# Designing a minibinder against a HAD hydrolase-like protein

The target is a HAD hydrolase-like protein from Clostridiaceae, possibly one domain of a longer chain. Its binding site is built mainly from beta strands and the loops beside them. A 67-residue minibinder meets it with a strand and its own third helix. Every structure and binding effect here is computed, and none has been measured.

Target sequence: MIKGVIFDLDGVLVSTDELHYEAWKRLAEELGIDNFTKEDNEKQRGVSRMESLEVVLQKGNKEYSQEEKVVLADRKNSYYVEMLQKLDSSALLNGAVETLKMLREKGYKTAVGSASKNAPLIIEKTGLSPLIDKISCGLDITKSKPDPEVL

Starting binder: QILHGFAMEVEEDKDYDPKNDEKNYKRFSKRFKKALKKNKELEKLMTDEEIELMAKLYFKLYKEFMK

Here is the predicted structure of the unmutated complex.
Amino acid sequence: MIKGVIFDLDGVLVSTDELHYEAWKRLAEELGIDNFTKEDNEKQRGVSRMESLEVVLQKGNKEYSQEEKVVLADRKNSYYVEMLQKLDSSALLNGAVETLKMLREKGYKTAVGSASKNAPLIIEKTGLSPLIDKISCGLDITKSKPDPEVL
Amino acid sequence: QILHGFAMEVEEDKDYDPKNDEKNYKRFSKRFKKALKKNKELEKLMTDEEIELMAKLYFKLYKEFMK
């Protein structure tokens, strides 16, 4: 007896890959790194946010303390959140809306569970809000501790 | 961010006790971790702490479905 389905957000219902790339590229440019490419961005797929930062920093000449790295990762996130304000339905993955509609027509509950604190904003901007019954999202991503990005 | 391709069907839990979150979570987290292990790529990308965090996030939603 299925009562509903819980979906992860990124890579399941939406893709934010391009915005992540643009946010990292903006950070790189501010650090004087002008050769950050999509090939570099591919190395960031499926890794932690701090590991993603290392992919950027490897292309530069400067070393940073762990505390400075947390600040840089937070700065990239602020750029990403800024870009999320312009997100729209073009970020929806094929079949996401149709699947959610089908489940709801069958009487199933639909929910999103995401480690990202940005999940409510993404759901709003992509037009998913009427198709999602509940959202559970991560902790504050501005924490400076090196926990595994308890977002 | 990190997780690819994960969705979890929530079935009715005949043993669900709304007054005993510890027991409910213990059963749920086992199911969650078993479902996650079927996605070997995703399991490789997560630390034990990240897995536990996701289990807790999903448990909040699981409880909503049991109401």
């Amino acid at each position: 007896m299925i009562k509903g389905v819980i979906f992860d957000l990124d890579g399941v219902l939406v893709s934010t890959d391009e915005l992540h790339y643009e946010a990292w590229k903006r950070l790189a440019e501010e650090l004087g790194i002008d050769n950050f490419t999509k090939e570099d961005n591919e190395k960031q797929r499926g890794v932690s946010r701090m590991e993603s930062l290392e992919v950027v920093l490897q292309k530069g000449n400067k070393e940073y303390s762990q505390e400075e790295k947390v600040v840089l990762a937070d700065r990239k996130n602020s750029y990403y959140v800024e870009m999320l304000q312009k997100l729209d339905s073009s970020a929806l993955l094929n079949g996401a809306v149709e699947t959610l509609k089908m489940l709801r027509e069958k009487g199933y509950k639909t929910a999103v569970g995401s480690a990202s604190k940005n999940a409510p904003l993404i759901i709003e901007k992509t037009g998913l809000s009427p198709l999602i019954d509940k959202i559970s999202c991560g902790l504050d991503i501005t924490k400076s501790k090196p926990d595994p990005e308890v977002l | 961010q990190i997780l690819h391709g994960f969705a979890m069907e929530v079935e009715e839990d005949k043993d669900y006790d709304p007054k005993n979150d510890e027991k409910n979570y213990k059963r749920f987290s086992k199911r969650f971790k078993k479902a996650l292990k079927k996605n070997k790529e995703l399991e490789k990308l997560m630390t034990d702490e990240e897995i536990e965090l996701m289990a807790k996030l999903y448990f909040k939603l699981y409880k909503e479905f049991m109401k």

Each design makes substitutions in the binder and is compared with the incumbent, the best design so far. The incumbent carries forward until another design beats it.

## The helix face and the neighboring strand

Binder Y58, in the helix, rests against target I6 and G113 and hydrogen-bonds to the backbone of target D8. Could Y to W at position 58 give the binder a tighter hold?

Prediction: No, the hold stays similar, and the starting design remains the incumbent. W58 adds packing on target F7 and D8, while its hydrogen bond moves to the G113 backbone. The broader ring may simply trade one set of interactions for another.

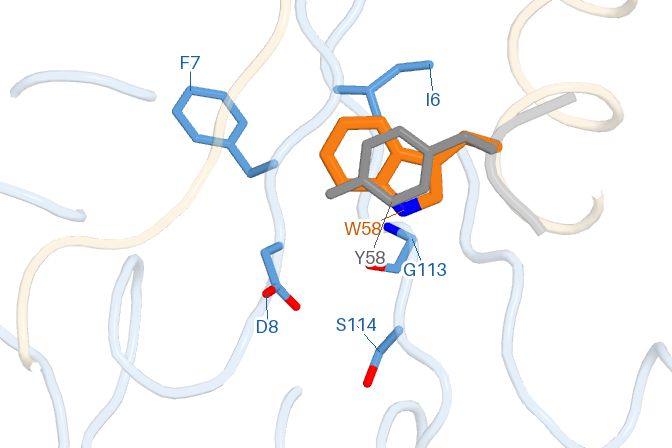
Y to W at position 58 beside target I6, F7, D8 and G113, with the old side chain gray, the new one orange and target residues blue. In every panel, a dashed line is a polar contact in that particular model; some don't hold up in repeat predictions, and the text doesn't count them.

Binder A7, in the strand, lies against target F7, and binder Y62, in the helix, grazes target I6. How would A to V at position 7 and Y to F at position 62 change engagement?

Prediction: They strengthen it, and both enter the incumbent. Each residue keeps its partner, though binder F65 loses a backbone hydrogen bond to target K3. Valine favors strands and suits a greasy neighbor, which may help, but either substitution could be responsible.

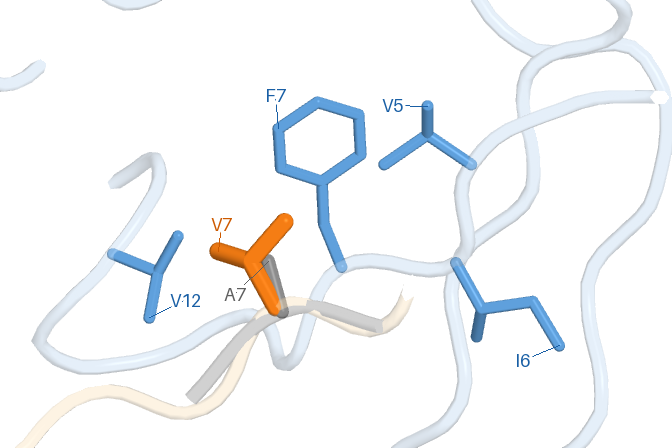
A to V at position 7, near target V5, I6, F7 and V12.

Further along the helix from Y58, binder F65 covers target G4, V5, I6, K109 and A111. Is a design with Y to L at position 58 and F to W at position 65 an improvement?

Prediction: No, it is a large step backward, with no reliable binding pose. Leucine cannot make tyrosine's side-chain hydrogen bond, and tryptophan may be too bulky for the F65 patch.

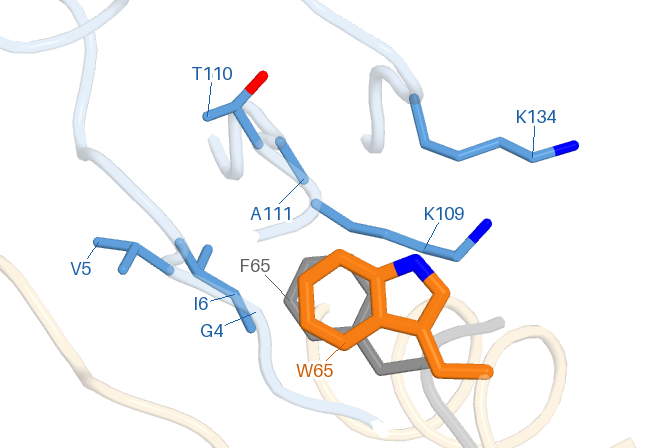
F to W at position 65, with target G4, V5, I6, K109 and A111.

Binder L57, also in the helix, packs against target S136 and C137, and its backbone hydrogen-bonds to S136. Does L to F at position 57 make the binder less effective?

Prediction: Yes, far less effective. F57 keeps the hydrogen bond, but its packing shifts to target C137 and G138, and binder F65 loses touch with target V5. The rigid ring may unsettle the way the helix sits.

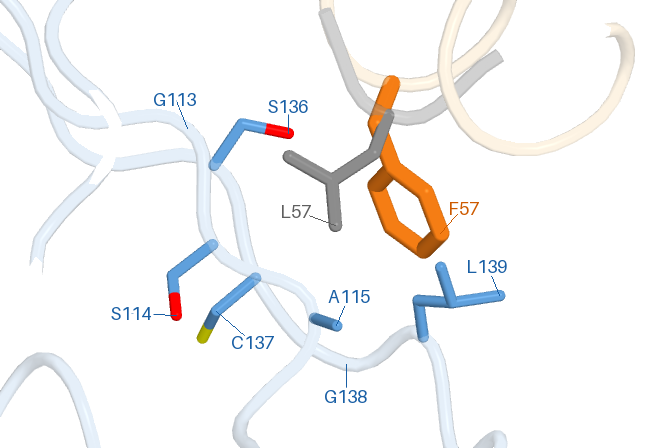
L to F at position 57, beside target S136, C137 and G138.

## The strand and its approach loop

Binder F6, in the loop before the strand, shares a backbone hydrogen bond with target D8. Could F to L at position 6 tighten the hold?

Prediction: Yes, a tighter hold, and L6 joins the incumbent. The backbone bond persists, binder E9 picks up target I2, and binder M54 settles against target S114 and A115. Since the gains lie elsewhere, the smaller side chain may act indirectly by letting the binder seat better.

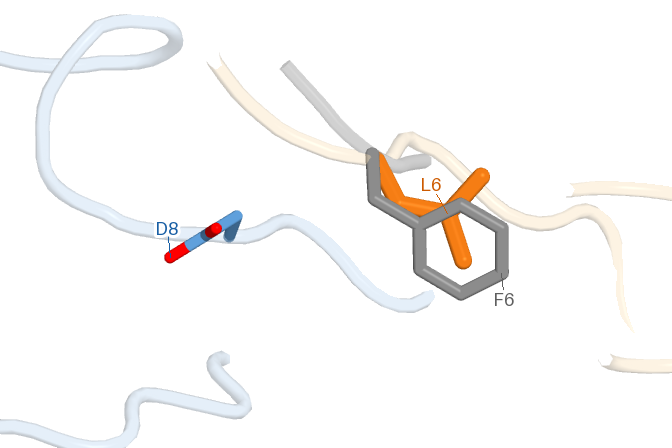
F to L at position 6, next to target D8.

Binder G5, in the same loop, skims target D8, D10 and V12. In the binder strand, M8 pairs with the backbone of target I6 and E11 touches target I2. How would G to W at position 5, M to W at position 8 and E to W at position 11 change engagement?

Prediction: They weaken it sharply, leaving no dependable pose. So much bulk could obstruct strand pairing, and replacing glycine may restrict the loop.

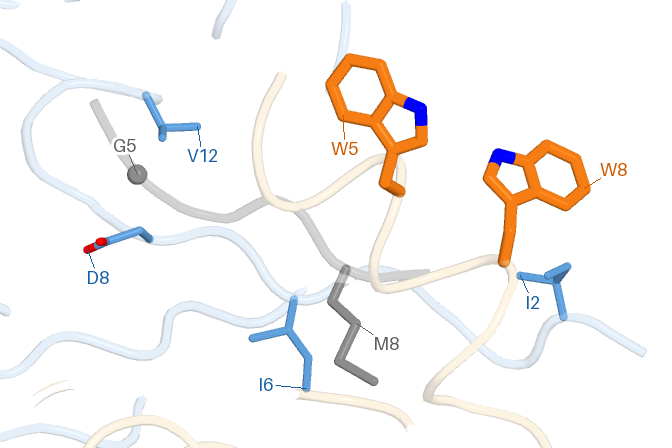
M to W at position 8 and G to W at position 5, laid onto the earlier design's pose near target I2, I6, D8 and V12.

## Where strand and helix flank target I6

Binder E9 touches target I2 from the strand. In the binder helix, E50 has no steady partner, while L61 nestles among target I6, A111, K134, I135 and S136. Is a design with E to Y at position 9, E to Y at position 50 and L to M at position 61 an improvement?

Prediction: No, it is much worse. Y9 adds target V5, Y50 reaches target A115 and P148, and M61 keeps leucine's partners, although binder E64 leaves target K134. These contacts do not explain so large a drop.

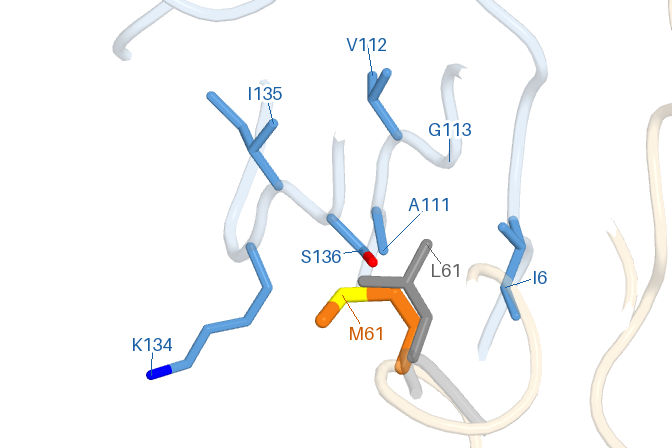
L to M at position 61, among target I6, A111, K134, I135 and S136.

Binder Y58 still touches target I6 and G113 and bonds to the D8 backbone, but the incumbent now carries L6, V7 and F62. Does Y to W at position 58 make this binder less effective?

Prediction: Yes, less effective. W58 makes the same contacts as before, but binder M54 loses its recently gained packing on target S114. That may be why a once neutral substitution now has a cost.

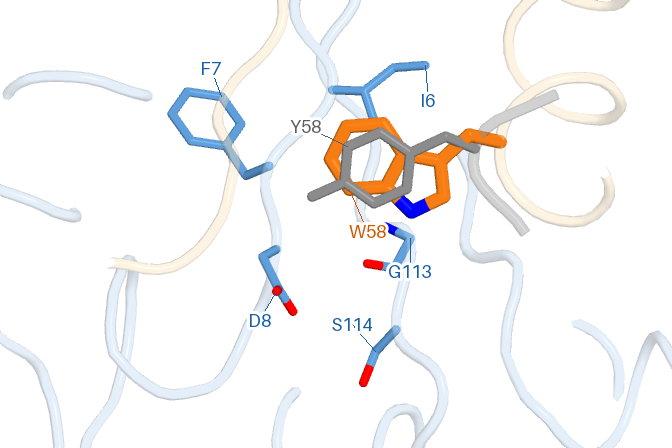
Y to W at position 58, beside target I6, F7, D8, G113 and S114.

Binder V10 pairs with the backbone of target K3 and G4 and packs on target I6, a neighbor it shares with binder Y58. Binder E11 touches target I2. Could V to R at position 10, E to K at position 11 and Y to I at position 58 tighten the hold?

Prediction: No, the hold is far looser, and no convincing pose emerges. Arginine puts a charge at a hydrophobic contact and isoleucine removes the ring and hydroxyl, so there is more than one plausible cause.

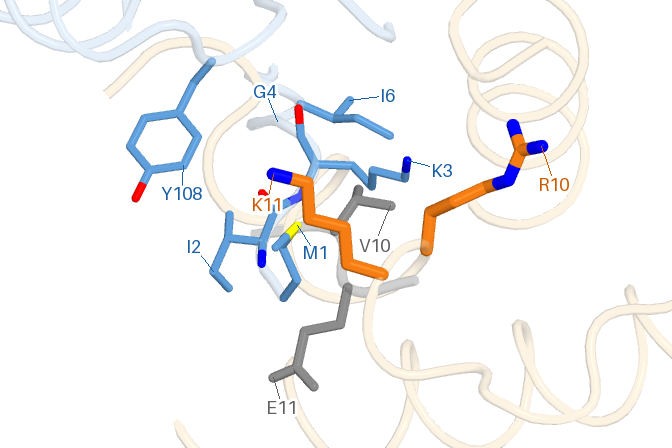
V to R at position 10 and E to K at position 11, laid onto the earlier design's pose near target I2, K3, G4 and I6.

Across the interface from V10, binder L53 touches target I141 from the helix, and binder L57 packs on target C137 and I141. How would V to Q at position 10, L to T at position 53 and L to M at position 57 change engagement?

Prediction: They weaken it greatly, and the pose is again uncertain. Glutamine and threonine bring polar groups to hydrophobic contacts, a likely cost, though methionine may contribute too.

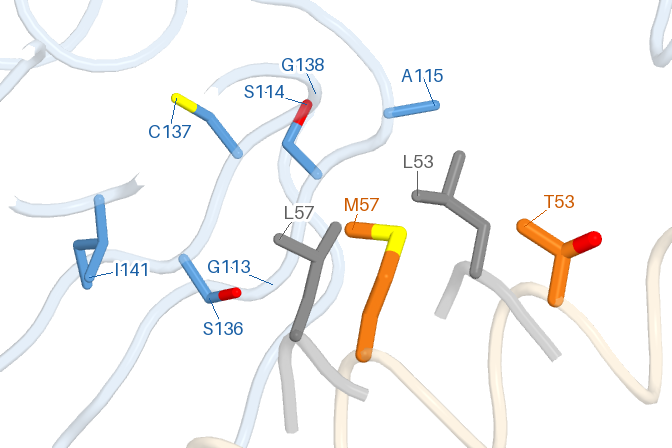
L to M at position 57 and L to T at position 53, with target S136, C137 and I141.

## Along the helix and its margins

Binder K56 touches target L151, and binder L61 occupies its niche by target I6 and A111. Is a design with K to R at position 56 and L to H at position 61 an improvement?

Prediction: No, it is a major step backward. R56 finds no steady partner. H61 keeps the packing and hydrogen-bonds to target V112 and S136, but binder E64 and F65 lose target K134 and A111, respectively. The new bonds may not repay the cost of burying a polar ring.

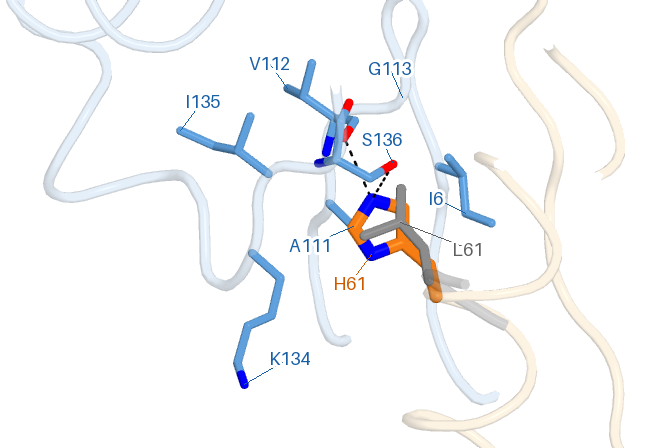
L to H at position 61, among target I6, A111, V112 and S136.

Binder M8 pairs with target I6, binder Y58 bonds to the target D8 backbone, and binder K60 leans on target D140. Do M to S at position 8, Y to F at position 58 and K to Q at position 60 make the binder less effective?

Prediction: Yes, much less effective. S8 preserves the pairing, F58 packs without the hydrogen bond, and Q60 shifts to target I141. Losing both the hydroxyl and a positive charge near D140 could explain this, though their effects are not separated.

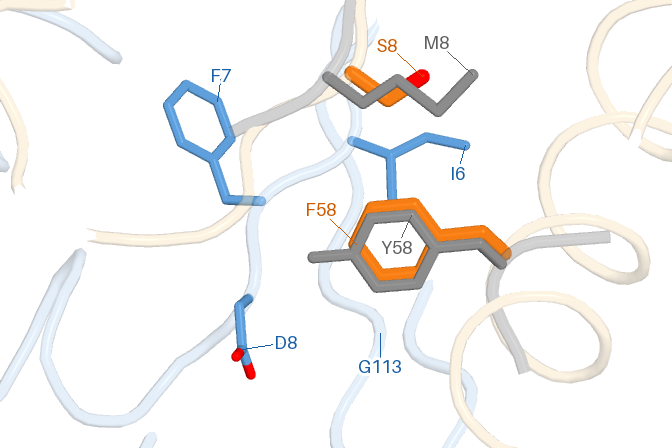
Y to F at position 58 and M to S at position 8, near target I6, F7, D8 and G113.

Binder G5 lightly brushes the target loop around D8, binder F59 has no steady contact, and binder F65 spans target K3 through I6, K109 and A111. Could G to Y at position 5, F to V at position 59 and F to M at position 65 tighten the hold?

Prediction: No, it loosens greatly, with no trustworthy pose. Methionine lacks the flat face of F65, while the other substitutions might disturb the binder's own shape.

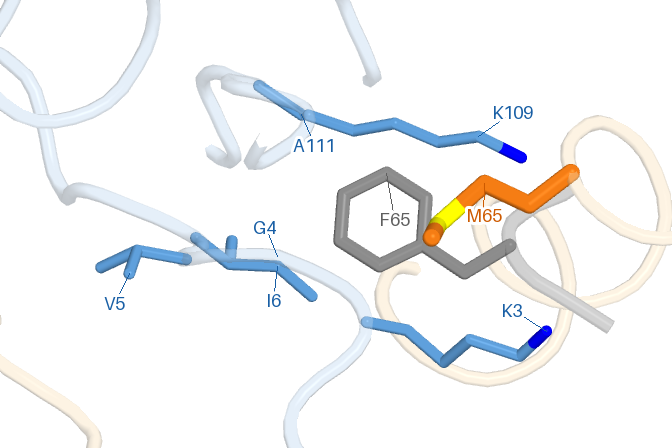
F to M at position 65, laid onto the earlier design's pose by target G4, V5, I6, K109 and A111.

Binder L61 bridges target I6, A111 and K134 through S136, and binder M66 touches target K3 from the helix end. How would L to A at position 61 and M to G at position 66 change engagement?

Prediction: They weaken it. A61 reaches only target I6, and G66 makes no lasting contact. The shorter side chains probably leave surface uncovered.

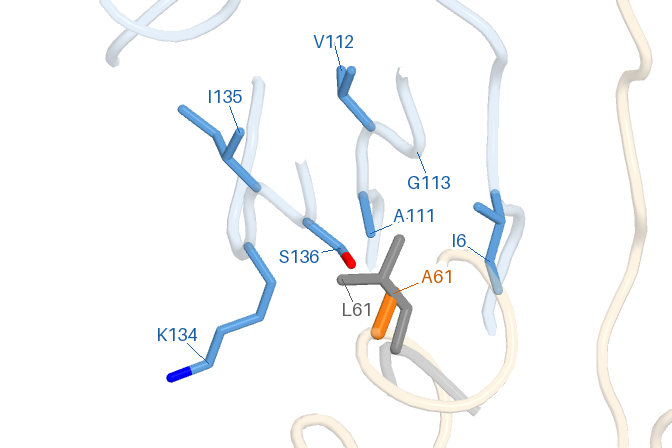
L to A at position 61, with target I6, A111, K134, I135 and S136.

Just past the strand, binder E12 pairs with the backbone of target M1 and touches target K3. Binder K56 meets target L151, and binder L57 sits on target C137 and I141. Is a design with E to I at position 12, K to S at position 56 and L to H at position 57 an improvement?

Prediction: No, it falls far behind. I12 packs on target M1 and K3 but loses the backbone pairing, and S56 only grazes target I141. H57 hydrogen-bonds to target S136 and C137. The lost pairing may matter, as may another ring at position 57.

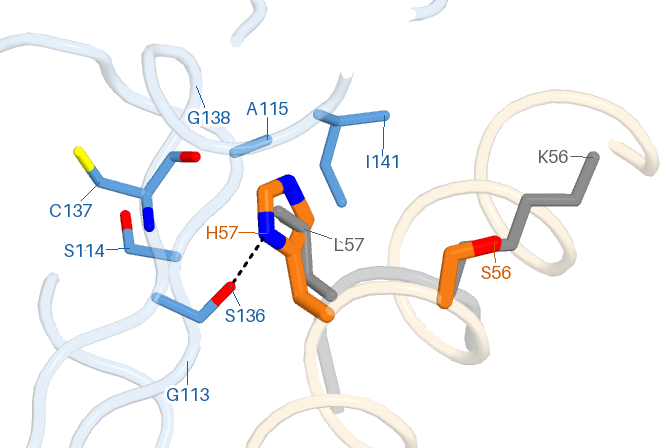
L to H at position 57 and K to S at position 56, near target S136, C137 and I141.

Binder I2, in the opening loop, hardly touches target G11, while binder K60 rests against target D140. Do I to V at position 2 and K to Q at position 60 make the binder less effective?

Prediction: Yes, less effective. V2 has no steady contact, Q60 merely brushes target S136, and binder E9 and M54 each lose a contact. Removing the charge beside the target's aspartate is a plausible, unisolated cause.

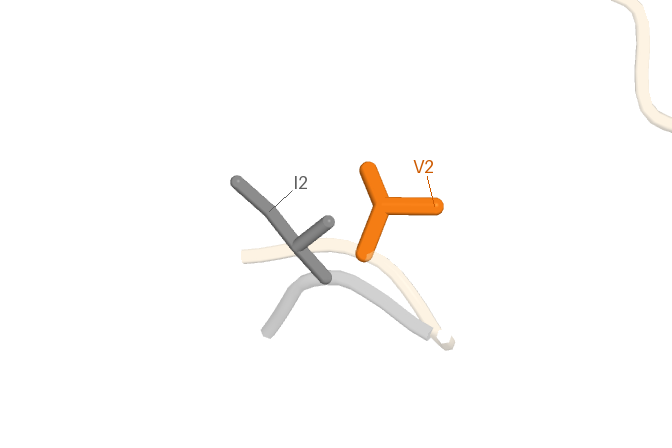
I to V at position 2, with no target residue close enough to be drawn.

## Strand and helix contacts together

Binder E11 touches target I2, and binder L57 lies against target C137 and I141. Could E to F at position 11 and L to Y at position 57 tighten the hold?

Prediction: No, the hold is far looser, and the pose cannot be placed with confidence. This fits the poor showing of phenylalanine alone at position 57, although F11 may share the blame.

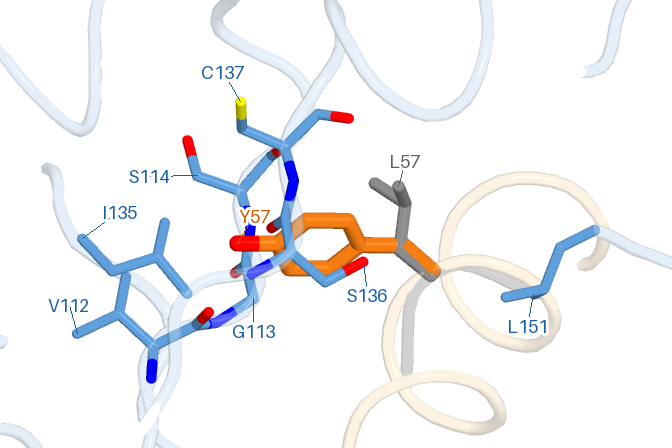
L to Y at position 57, laid onto the earlier design's pose near target S114, S136 and C137.

Binder I2 skims target G11, binder V10 pairs with the target strand and packs on I6, and binder M54 touches target S114 and A115 from the helix. How would I to P at position 2, V to I at position 10 and M to K at position 54 change engagement?

Prediction: They strengthen it, and all three enter the incumbent. P2 has no steady contact, and I10 keeps valine's interactions. K54 forms a salt bridge with target D8, which also gains hydrogen bonds from binder Y58 and the L6 backbone. This polar network is an appealing explanation, but no design tests K54 alone.

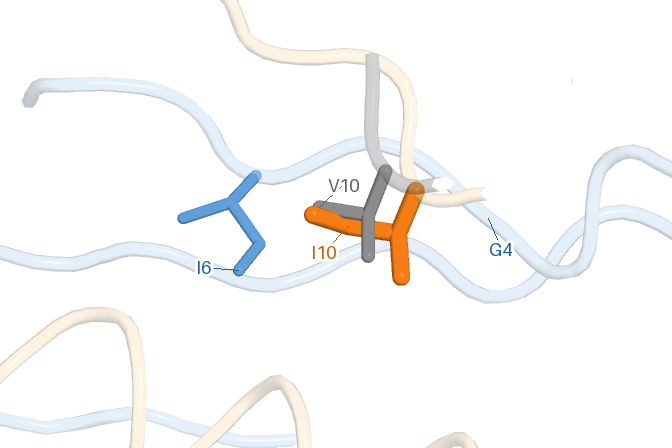
V to I at position 10, beside target G4 and I6.

Binder E9 now only grazes target I2, G4 and V5. Binder L61 fills its usual niche, and binder F62 brushes target I6. Is a design with E to A at position 9, L to V at position 61 and F to W at position 62 an improvement?

Prediction: No, it is a step backward. A9 packs on target I2, V61 loses target I135, and W62 still scarcely meets target I6. The newly gained hydrogen bonds to target D8 disappear. Valine's shorter reach and weaker preference for helices may contribute.

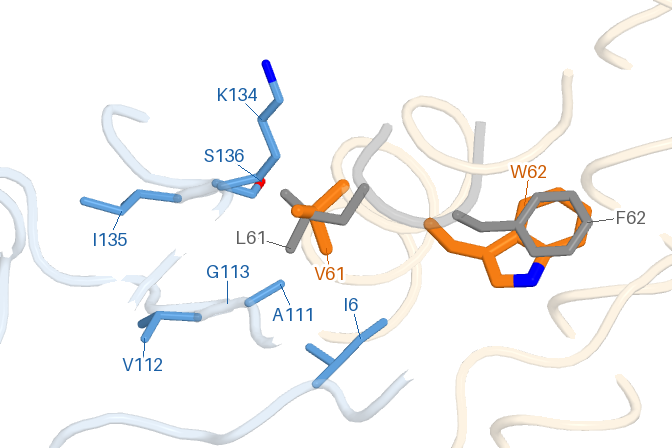
L to V at position 61 and F to W at position 62, near target I6, A111, K134 and I135.

## What this target wants

The best design carries P2, L6, V7, I10, K54 and F62. It has a confidently modelled interface and is predicted to bind far better than the start.

Final binder: QPLHGLVMEIEEDKDYDPKNDEKNYKRFSKRFKKALKKNKELEKLMTDEEIELKAKLYFKLFKEFMK

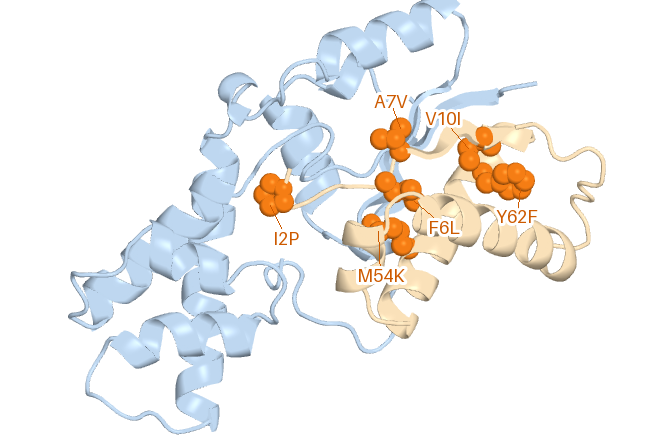
The final complex, with the target pale blue, the binder pale orange and side chains that differ from the start as orange spheres.

The predictions favor backbone pairing from binder positions 6, 8, 10 and 12 along the target stretch from M1 to D8. Here they prefer leucine over phenylalanine at position 6 and branched hydrophobic side chains at 7 and 10. Designs with polar residues at 10, or aromatics at 5 or 11, fare badly, though always alongside other substitutions.

On the binder helix, the predictions favor leucines at 53, 57 and 61 and phenylalanine at 65 to cover the target's hydrophobic surface. Polar groups appear best placed at its acidic residues: binder Y58 and K54 at target D8, and binder K60 forming a salt bridge with target D140.

Avoid rings at binder position 57, where phenylalanine alone is very costly, and be wary of replacing Y58, L61 or F65. Extra bulk and extra contacts repeatedly fail to improve predicted binding when they replace a side chain that already fits.